The feature that stands out at this site is a phenylalanine in a loop, an exposed aromatic ring with glycines and a proline for neighbors. It belongs to a DUF1579 domain-containing protein from Actinomycetes, and the binder is a 66-residue helical minibinder. Both sequences are numbered from 1 along the chain.

Target: MDDELRRLDRLTGTWKVTGGVTGTTTYEWLDGGHFLVQRGVLDHDGHRVSMTEIIGRDHPFGEEPGTEIKARAYDADGNTLDYVYELDGDTLTIWGGFKGSPGYFRGTFDATGDRLTGDWVYPGGGYHAEMERIA
Starting binder: MTLEELQAQVEENLKELKRLAEEKGDKETDNHYEYYRRNAKIFENNPEKAKGFVDSMDDTIERLKQ

Computed backbone of the complex, before any changes:
């Protein structure tokens, strides 16, 4: 079965992040395989913030599961940030808030699967980011 | 444009986005209004970034009117 959420397994492991932000992030599946968890410590413009993000489909108890892969990040500054993930072939898109948002990341895995290179794009700004699997 | 003119344009564009969201009543328009509303203060004191923000809003407003 070709399940988009399962294909996010490409993200598992520990990554060194460079470019417009720097730091380290780790992705691992929660027990049951329905949610991917990112835990990272990233520095953007001299501000270092740790964060946890839970990625998966919404499934409110007693209702049908959603089809979009959604995420919520919780950072050390107390922010809750929502995202939508899409993986099309080797291209990962992370929409800020909702699909089609003016703010998003788009990047491409290289042939090894151990390097993800892309950009965050948003009104008035943006930055380049590179991730290299180190574990 | 001056920073003050750019800030005024942001506020005018937010009013127009809000009006469009109320008029159309669809999720896409409301999502875009909320996005720009939440992010409007990030660049309020940087003219180059404020210009980019205004340009993005103008493009979005034009597209949502089609």
């Amino acid at each position: 079965m070709d399940d988009e959420l399962r294909r996010l397994d490409r993200l598992t492991g520990t990554w060194k992040v460079t470019g417009g932000v720097t730091g380290t992030t780790t992705y691992e599946w929660l027990d049951g395989g329905h949610f991917l968890v990112q835990r990272g410590v990233l520095d953007h413009d001299g501000h270092r913030v740790s964060m946890t993000e839970i990625i998966g489909r919404d499934h409110p108890f007693g209702e049908e599961p959603g089809t979009e892969i959604k995420a919520r990040a919780y950072d050390a500054d107390g922010n809750t940030l929502d995202y939508v993930y899409e993986l099309d072939g080797d291209t990962l898109t992370i929409w800020g808030g909702f699909k089609g948002s003016p703010g998003y990341f788009r990047g491409t895995f290289d042939a090894t699967g151990d390097r993800l290179t892309g950009d965050w794009v948003y009104p008035g700004g943006g930055y380049h980011a590179e991730m290299e699997r180190i574990a | 444009m001056t920073l003050e003119e750019l800030q005024a344009q942001v506020e005018e564009n937010l009013k127009e986005l809000k009006r469009l969201a109320e008029e159309k009543g669809d999720k896409e328009t409301d999502n875009h209004y909320e996005y720009y509303r939440r992010n409007a203060k990030i660049f309020e004191n940087n003219p180059e970034k404020a210009k980019g923000f205004v340009d993005s809003m103008d493009d979005t407003i034009e597209r949502l009117k089609q």

That ring is the target's Phe98. Around it lie the target's Gly96, Ser101, Pro102 and Gly103, with Leu81, Asp82 and Tyr83 on nearby strands and Tyr122, Pro123 and Gly124 further along. It is a mostly uncharged surface, rich in glycine and proline. On the starting binder, helix 2 supplies Asn31 and His32 against Phe98, Tyr35 and Tyr36 against Pro102 and Pro123, and Phe43 against Tyr122 and Gly124. Helix 3 adds Lys49 against Gly124, and Phe53 and Ser56 against Pro123.

Every structure and every binding effect described here comes from a prediction model; none was measured at the bench. Each variant is compared with the best design so far, which at first is the starting binder.

The Y36I and G52Q variant should bind the target far less tightly than the best design so far, by prediction. The binder's Tyr36 starts out against the target's Pro102 and Pro123, while Gly52 only grazes Gly124. With both replacements, the model can't place the binder with any confidence. Isoleucine has no aromatic ring to lay against the prolines, which may be part of the problem, but the two changes aren't separated. The starting binder stays the reference.

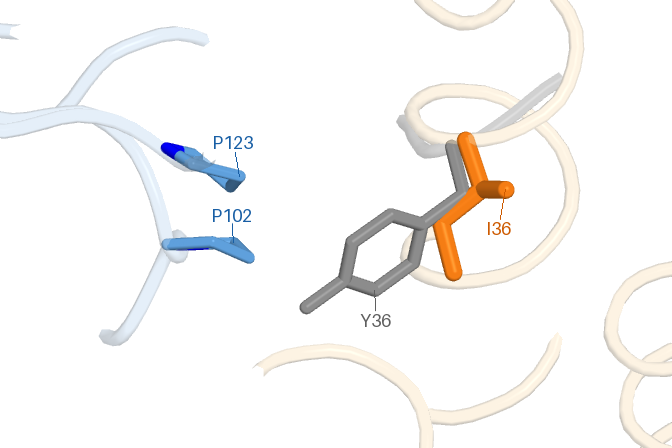
Close-up of Y36I laid onto the earlier design's pose, with the old side chain in gray, the new one in orange, and the target's Pro102 and Pro123 in blue. Here and below, any dashes link polar atoms that lie close in one sampled model; the text counts only contacts that most of the models share.

Y35R, K49A and S56P together likely make the binder a much looser one than the best design so far. Before the change, the binder's Tyr35 touches the target's Pro102, Gly103 and Pro123, Lys49 sits on Gly124, and Ser56 meets Pro123. Afterward there is no trustworthy placement to read contacts from. A plausible reason is that arginine brings a positive charge into a largely nonpolar patch. Nothing is carried forward.

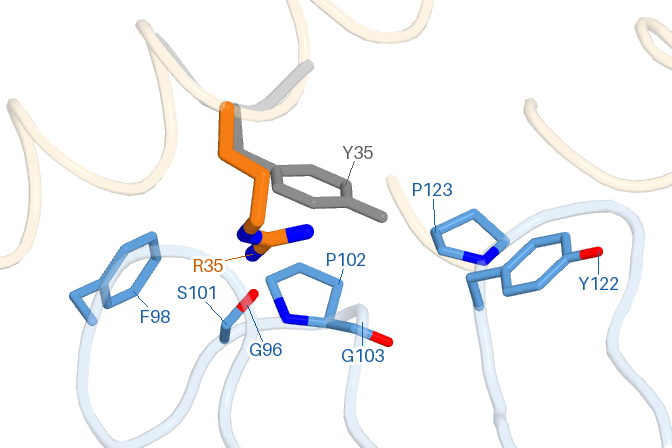
Close-up of Y35R laid onto the earlier design's pose, with the target's Gly96, Phe98, Ser101, Pro102, Gly103, Tyr122 and Pro123.

Annotation for F43Y, K49Y and F53Y: predicted to be affinity-reducing. The binder's Tyr43 loses the hold that Phe43 had on the target's Tyr122 and Gly124, and the unchanged Tyr36 lets go of Pro123. Tyr49, on the other hand, reaches Tyr122, Gly124 and Gly125, more than Lys49 did, and Tyr53 keeps Pro123. Gains and losses pull in opposite directions here, so the contacts don't settle why the variant falls behind. The best design so far is unchanged.

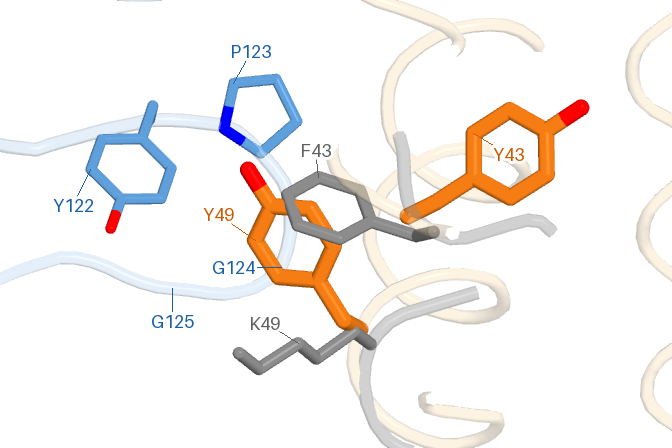
Close-up of F43Y and K49Y, with the target's Tyr122, Pro123, Gly124 and Gly125.

If the binder is given H32F and F43I, it will likely bind the target better. The binder's Phe32 touches the same target residues as His32 did, Phe98 and Pro102. Ile43 has no lasting contact where Phe43 had Tyr122 and Gly124, and Tyr36 loses Pro123 but keeps Pro102. My inference is that a nonpolar ring suits Phe98 and Pro102 better than the more polar histidine, though the pair was only tested together. Both replacements are carried forward, and this is the new best design so far.

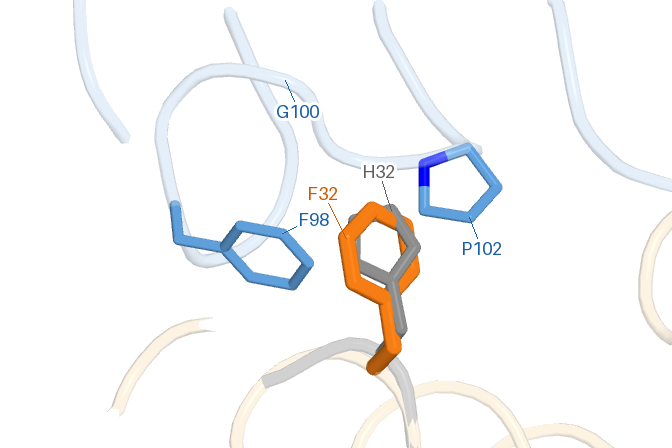
Close-up of H32F, with the target's Phe98, Gly100 and Pro102.

The Y35L and K49Q variant should bind the target far less tightly than the best design so far, according to the model. The binder's Tyr35 was touching the target's Pro102, Gly103 and Pro123, and Lys49 was only brushing Gly124. Neither new side chain gets a reliable position. Leucine is greasy but not aromatic, so a loss of ring contact at 35 is a reasonable guess. Neither change is kept.

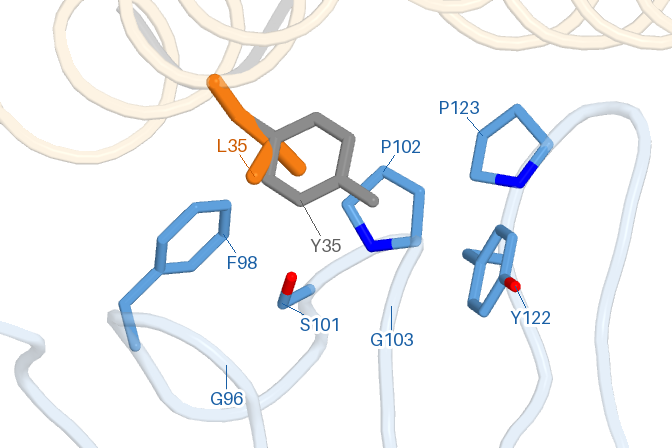
Close-up of Y35L laid onto the earlier design's pose, with the target's Gly96, Phe98, Ser101, Pro102, Gly103, Tyr122 and Pro123.

F32Y, Y35H and F53L likely make the binder far looser than the best design so far. All three positions were in use: the binder's Phe32 on the target's Phe98 and Pro102, Tyr35 on Pro102, Gly103 and Pro123, and Phe53 on Pro123. The prediction no longer gives a dependable complex. Two of the replacements add polarity and the third removes a ring, which may suit this surface poorly, but the blame can't be divided. The previous best carries on.

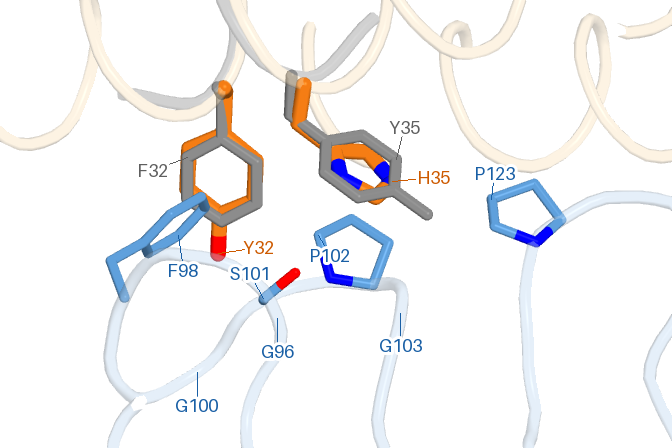
Close-up of Y35H and F32Y laid onto the earlier design, with the target's Gly96, Phe98, Gly100, Ser101, Pro102, Gly103 and Pro123.

Annotation for N31F and Y35S: strongly affinity-reducing, as predicted. The binder's Phe31 touches far more than Asn31 did, adding the target's Gly96, Ser101, Pro102, Gly103 and Pro123 to Phe98. Ser35 keeps only Pro123, having given up Pro102 and Gly103. The binder also settles in a different pose. It may be that the big ring at 31 takes over ground that residue 35 used to cover, and that small serine can't compensate. The variant is dropped.

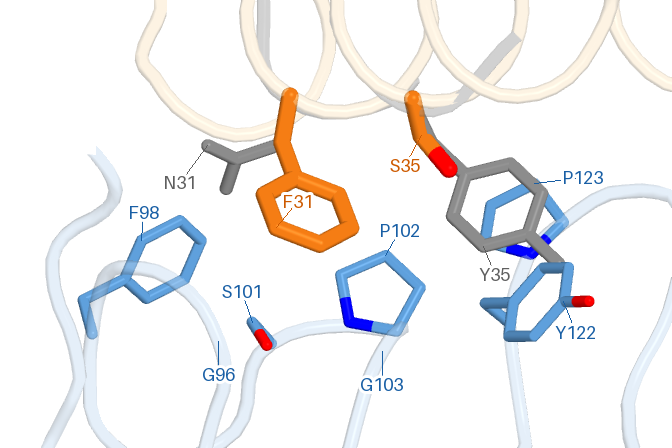
Close-up of N31F and Y35S, with the old binder laid onto the new pose and the target's Gly96, Phe98, Ser101, Pro102, Gly103, Tyr122 and Pro123.

If the binder is given N31W and F53M, it will likely bind the target much worse. The binder's Trp31 looks busy: its side chain hydrogen-bonds to the backbone of the target's Gly96 and touches Phe98, Ser101, Pro102, Gly103 and Pro123. Met53, however, loses Phe53's contact with Pro123, and the whole pose changes. Tryptophan's bulk may be what forces the move, since asparagine is much smaller. More contacts at one residue don't guarantee a better predicted complex. The best design so far stands.

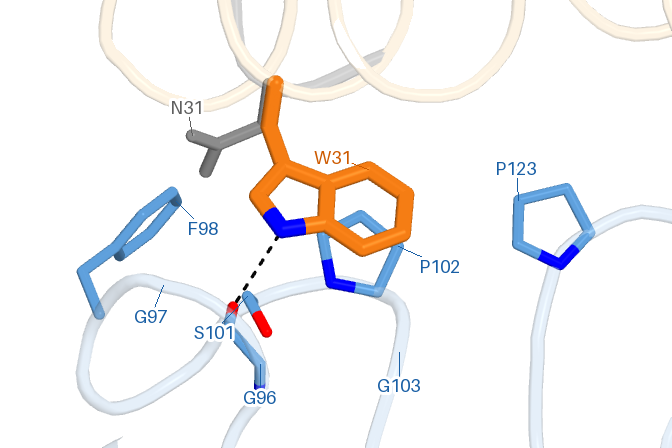
Close-up of N31W, with the old binder laid onto the new pose and the target's Gly96, Gly97, Phe98, Ser101, Pro102, Gly103 and Pro123.

The G52E and S56A variant should bind the target about as well as the best design so far, by prediction. The binder's Glu52 only skims the target's Pro123, Gly124 and Gly125, much as Gly52 skimmed the first two. Ala56 still meets Pro123, and Tyr35 picks up Phe98. Contact with Pro123 evidently doesn't need serine's hydroxyl, which may be why little changes. With no clear gain, neither replacement is adopted.

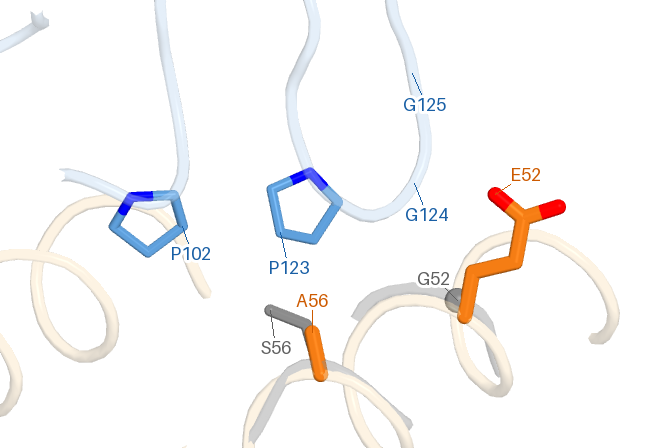
Close-up of G52E and S56A, with the target's Pro102, Pro123, Gly124 and Gly125.

K27E, N31Q and I42M likely make the binder neither noticeably tighter nor looser than the best design so far. The binder's residues 27 and 42 have no steady contact with the target before or after. Gln31 keeps Asn31's place against Phe98, and Tyr35 again gains Phe98. Glutamine carries the same amide group as asparagine, so a small effect is unsurprising. The reference doesn't change.

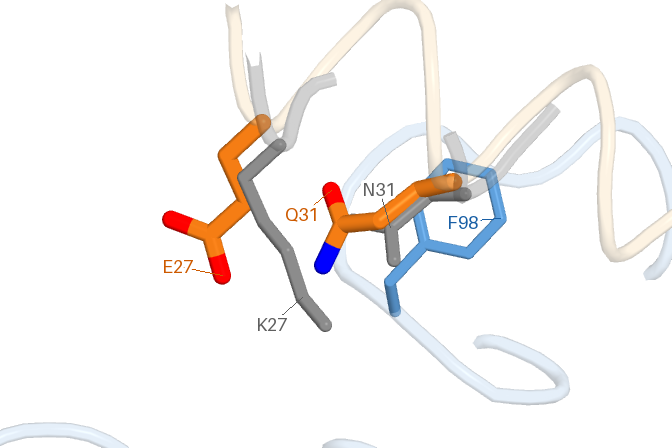
Close-up of N31Q and K27E, with the target's Phe98.

Annotation for Y36A and G52N: strongly affinity-reducing, in the model's view. The binder's Tyr36 was resting on the target's Pro102, and Gly52 was just reaching Pro123 and Gly124. With the replacements, the binder has no position worth trusting. Alanine is far smaller than tyrosine, so lost contact area at 36 is a likely contributor, though G52N came along with it. Neither is kept.

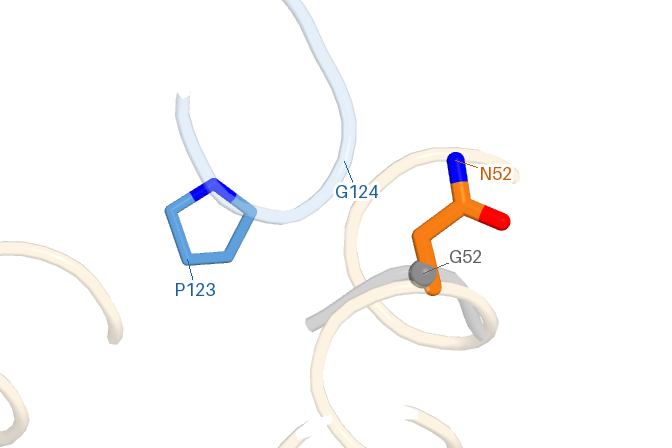
Close-up of G52N laid onto the earlier design's pose, with the target's Pro123 and Gly124.

If the binder is given F32R, Y36F and K49M, it will likely bind the target much worse. The binder's Phe32 was on the target's Phe98 and Pro102, Tyr36 on Pro102, and Lys49 in slight contact with Gly124. The new complex can't be modelled with confidence. Swapping a nonpolar ring for a charged arginine beside Phe98 is the likeliest trouble, but the trio isn't split up. The best design so far remains.

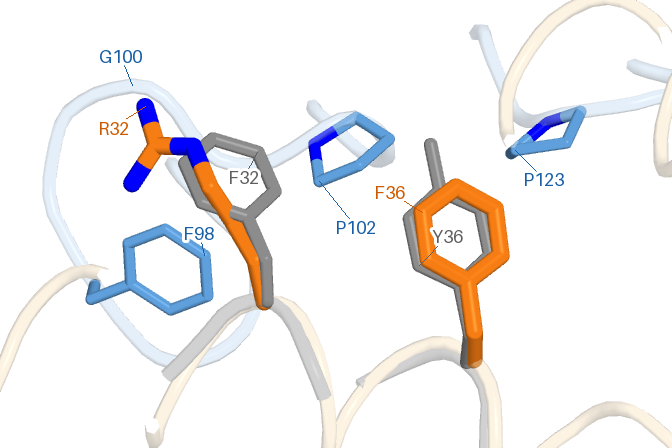
Close-up of F32R and Y36F laid onto the earlier design, with the target's Phe98, Gly100, Pro102 and Pro123.

The Y35R and Y36W variant should bind the target far less tightly than the best design so far, again as predicted. The binder's Tyr35 had the target's Pro102, Gly103 and Pro123, and its neighbor Tyr36 had Pro102. The model finds no convincing arrangement for the new pair. Arginine's charge at 35 again seems ill suited to the nonpolar surroundings, while the effect of tryptophan at 36 can't be judged separately. Both are left behind.

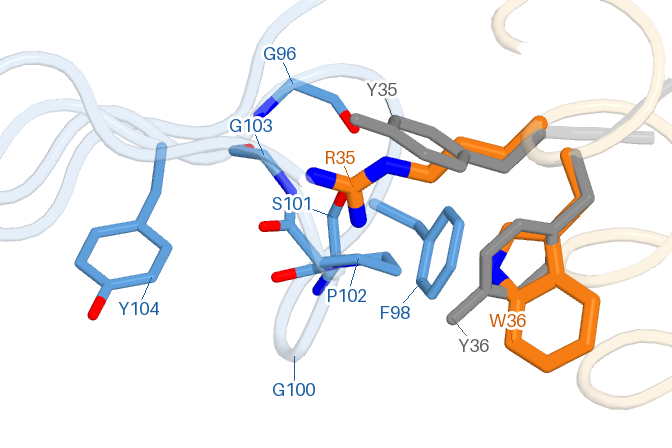
Close-up of Y35R and Y36W laid onto the earlier design, with the target's Gly96, Phe98, Gly100, Ser101, Pro102, Gly103 and Tyr104.

N31F and K49S likely make the binder a much looser one than the best design so far. The binder's Asn31 touched the target's Phe98, and Lys49 made faint contact with Gly124. No believable placement comes out for either new residue. Phenylalanine is bulkier than asparagine and may not fit at 31 in this pose, but K49S could also contribute. The reference stays put.

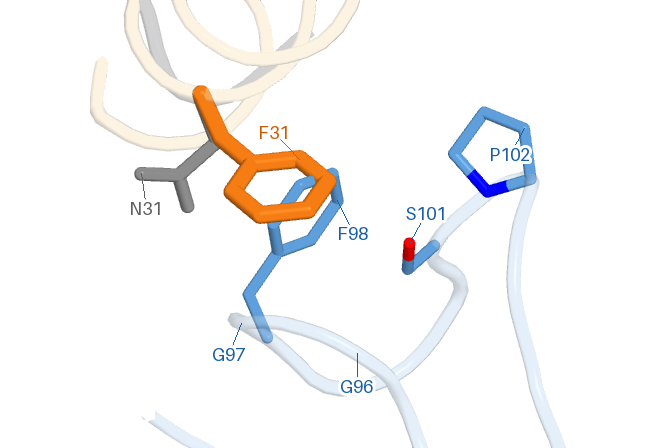
Close-up of N31F laid onto the earlier design's pose, with the target's Gly96, Gly97, Phe98, Ser101 and Pro102.

Annotation for K49H and F53E: predicted affinity-reducing. The binder's His49 makes light contact with the target's Pro123 and Gly124, slightly more than Lys49 had. Glu53 is left with a marginal touch on Pro123, where Phe53 sat firmly. A charged side chain is a poor partner for a proline, which probably accounts for some of the loss. Neither replacement goes forward.

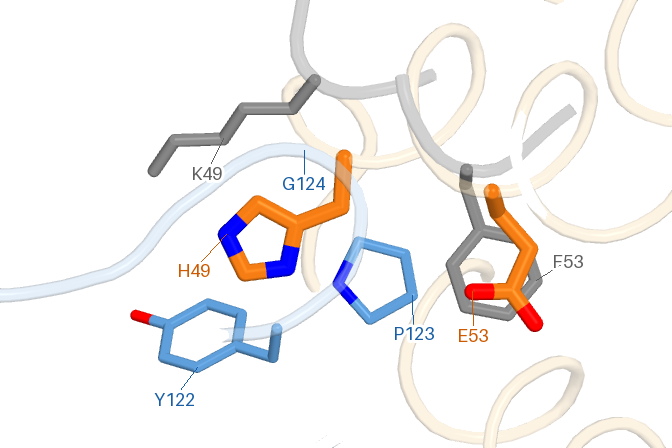
Close-up of F53E and K49H, with the target's Tyr122, Pro123 and Gly124.

If the binder is given N39R, I42M and K49V, it will likely bind the target better. The binder's Arg39 now lies along the target's Leu81 and Gly96, where Asn39 touched nothing, and Val49 meets Tyr122 instead of grazing Gly124. Met42 still has no steady contact. Tyr35 gains Gly96, Phe98 and Ser101 and gives up Pro123. The longer arginine probably helps by reaching target surface that asparagine couldn't, though the three changes aren't separated. All three are carried forward in the new best design so far.

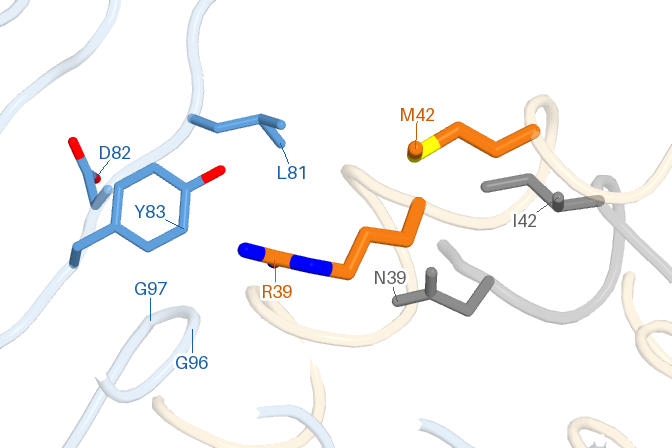
Close-up of N39R and I42M, with the target's Leu81, Asp82, Tyr83, Gly96 and Gly97.

The Y35F and R38D variant should bind the target more tightly than the best design so far, by prediction. The binder's Phe35 keeps Tyr35's contacts with the target's Gly96, Phe98, Ser101, Pro102 and Gly103 but loses a hydrogen bond to the backbone of Gly103. Arg38 had hydrogen bonds to Thr80 and sat near the like-charged Arg72; Asp38 instead sits near the like-charged Asp82. Elsewhere, Arg39 gains a hydrogen bond to the backbone of Asp82, and Met42 now reaches Tyr122. Those two gains may outweigh the losses, but which replacement brings them is unclear. Both are carried forward, making this the new best design so far.

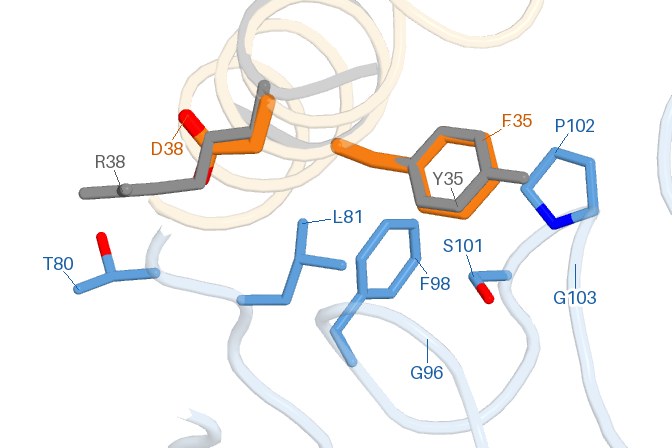
Close-up of Y35F and R38D, with the target's Thr80, Leu81, Gly96, Phe98, Ser101, Pro102 and Gly103.

F35Y, R39W and F53V likely make the binder far looser than the best design so far. The binder's Tyr35 regains the hydrogen bond to the backbone of the target's Gly103, yet it no longer lies against Gly96, Ser101 or Gly103. Trp39 leaves Leu81, Gly96 and the Asp82 backbone for Tyr122 and Pro123, and Val53 barely reaches Pro123. The pose shifts, and Met42 and Val49 both lose Tyr122. Valine's smaller size probably weakens the grip on Pro123, but the shift can't be pinned on one change. The best design so far is kept.

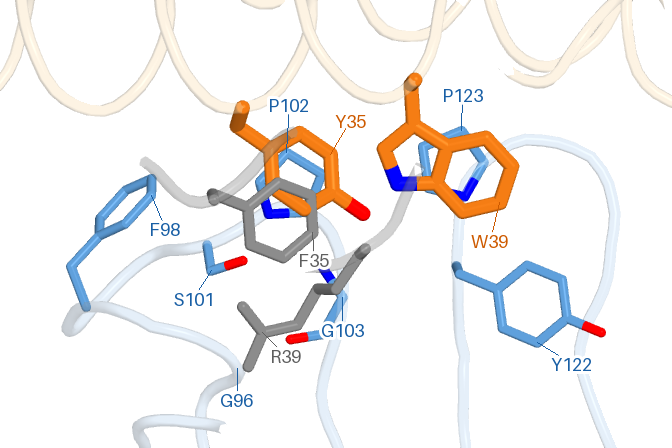
Close-up of F35Y and R39W, with the target's Gly96, Phe98, Ser101, Pro102, Gly103, Tyr122 and Pro123.

That leaves the Y35F and R38D variant as the overall best. It differs from the starting binder by H32F, Y35F, R38D, N39R, I42M, F43I and K49V. It is predicted to bind far better than the start, and its modelled interface is a confident one.

Final binder: MTLEELQAQVEENLKELKRLAEEKGDKETDNFYEFYRDRAKMIENNPEVAKGFVDSMDDTIERLKQ

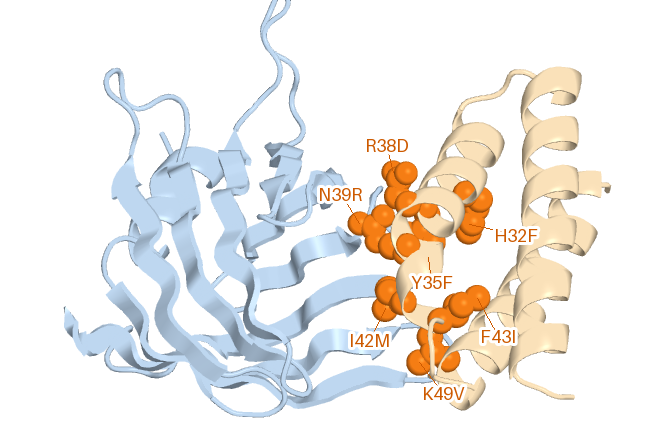
The whole final complex, with the target in pale blue, the binder in pale orange, and the side chains that differ from the start as orange spheres.

So what does this target want from a binder? The predictions favor a nonpolar aromatic core on helix 2. Phenylalanine at 32 covers the target's Phe98 and Pro102, and every variant that replaces it with tyrosine or arginine does far worse, always with other changes present. Position 35 wants an aromatic ring against Gly96 through Gly103: arginine, leucine, histidine and serine all appear in much weaker variants. Phenylalanine and tyrosine both have a place in good designs, and the choice between them isn't isolated.

Next to that core, keep position 31 modest in size and polar. Asparagine works and glutamine looks equivalent, while phenylalanine and tryptophan come with far weaker predictions. At 39, a long arginine is favored for Leu81, Gly96 and the Asp82 backbone. On helix 3, keep phenylalanine at 53 for Pro123, since no variant that changes it holds its rank. Small side chains at 56 are enough, with serine and alanine both acceptable, but proline is best avoided. Valine at 49 and methionine at 42 can both meet Tyr122.

Some points stay open. Every replacement tried for Tyr36 goes with a far weaker prediction, so it seems wise to leave it alone, even though it isn't among the final contacts. Asp38 sits near the target's Asp82, an apparent charge mismatch that would be worth testing by itself. Above all, avoid putting charge into the aromatic core, and don't judge a replacement by its contact list alone.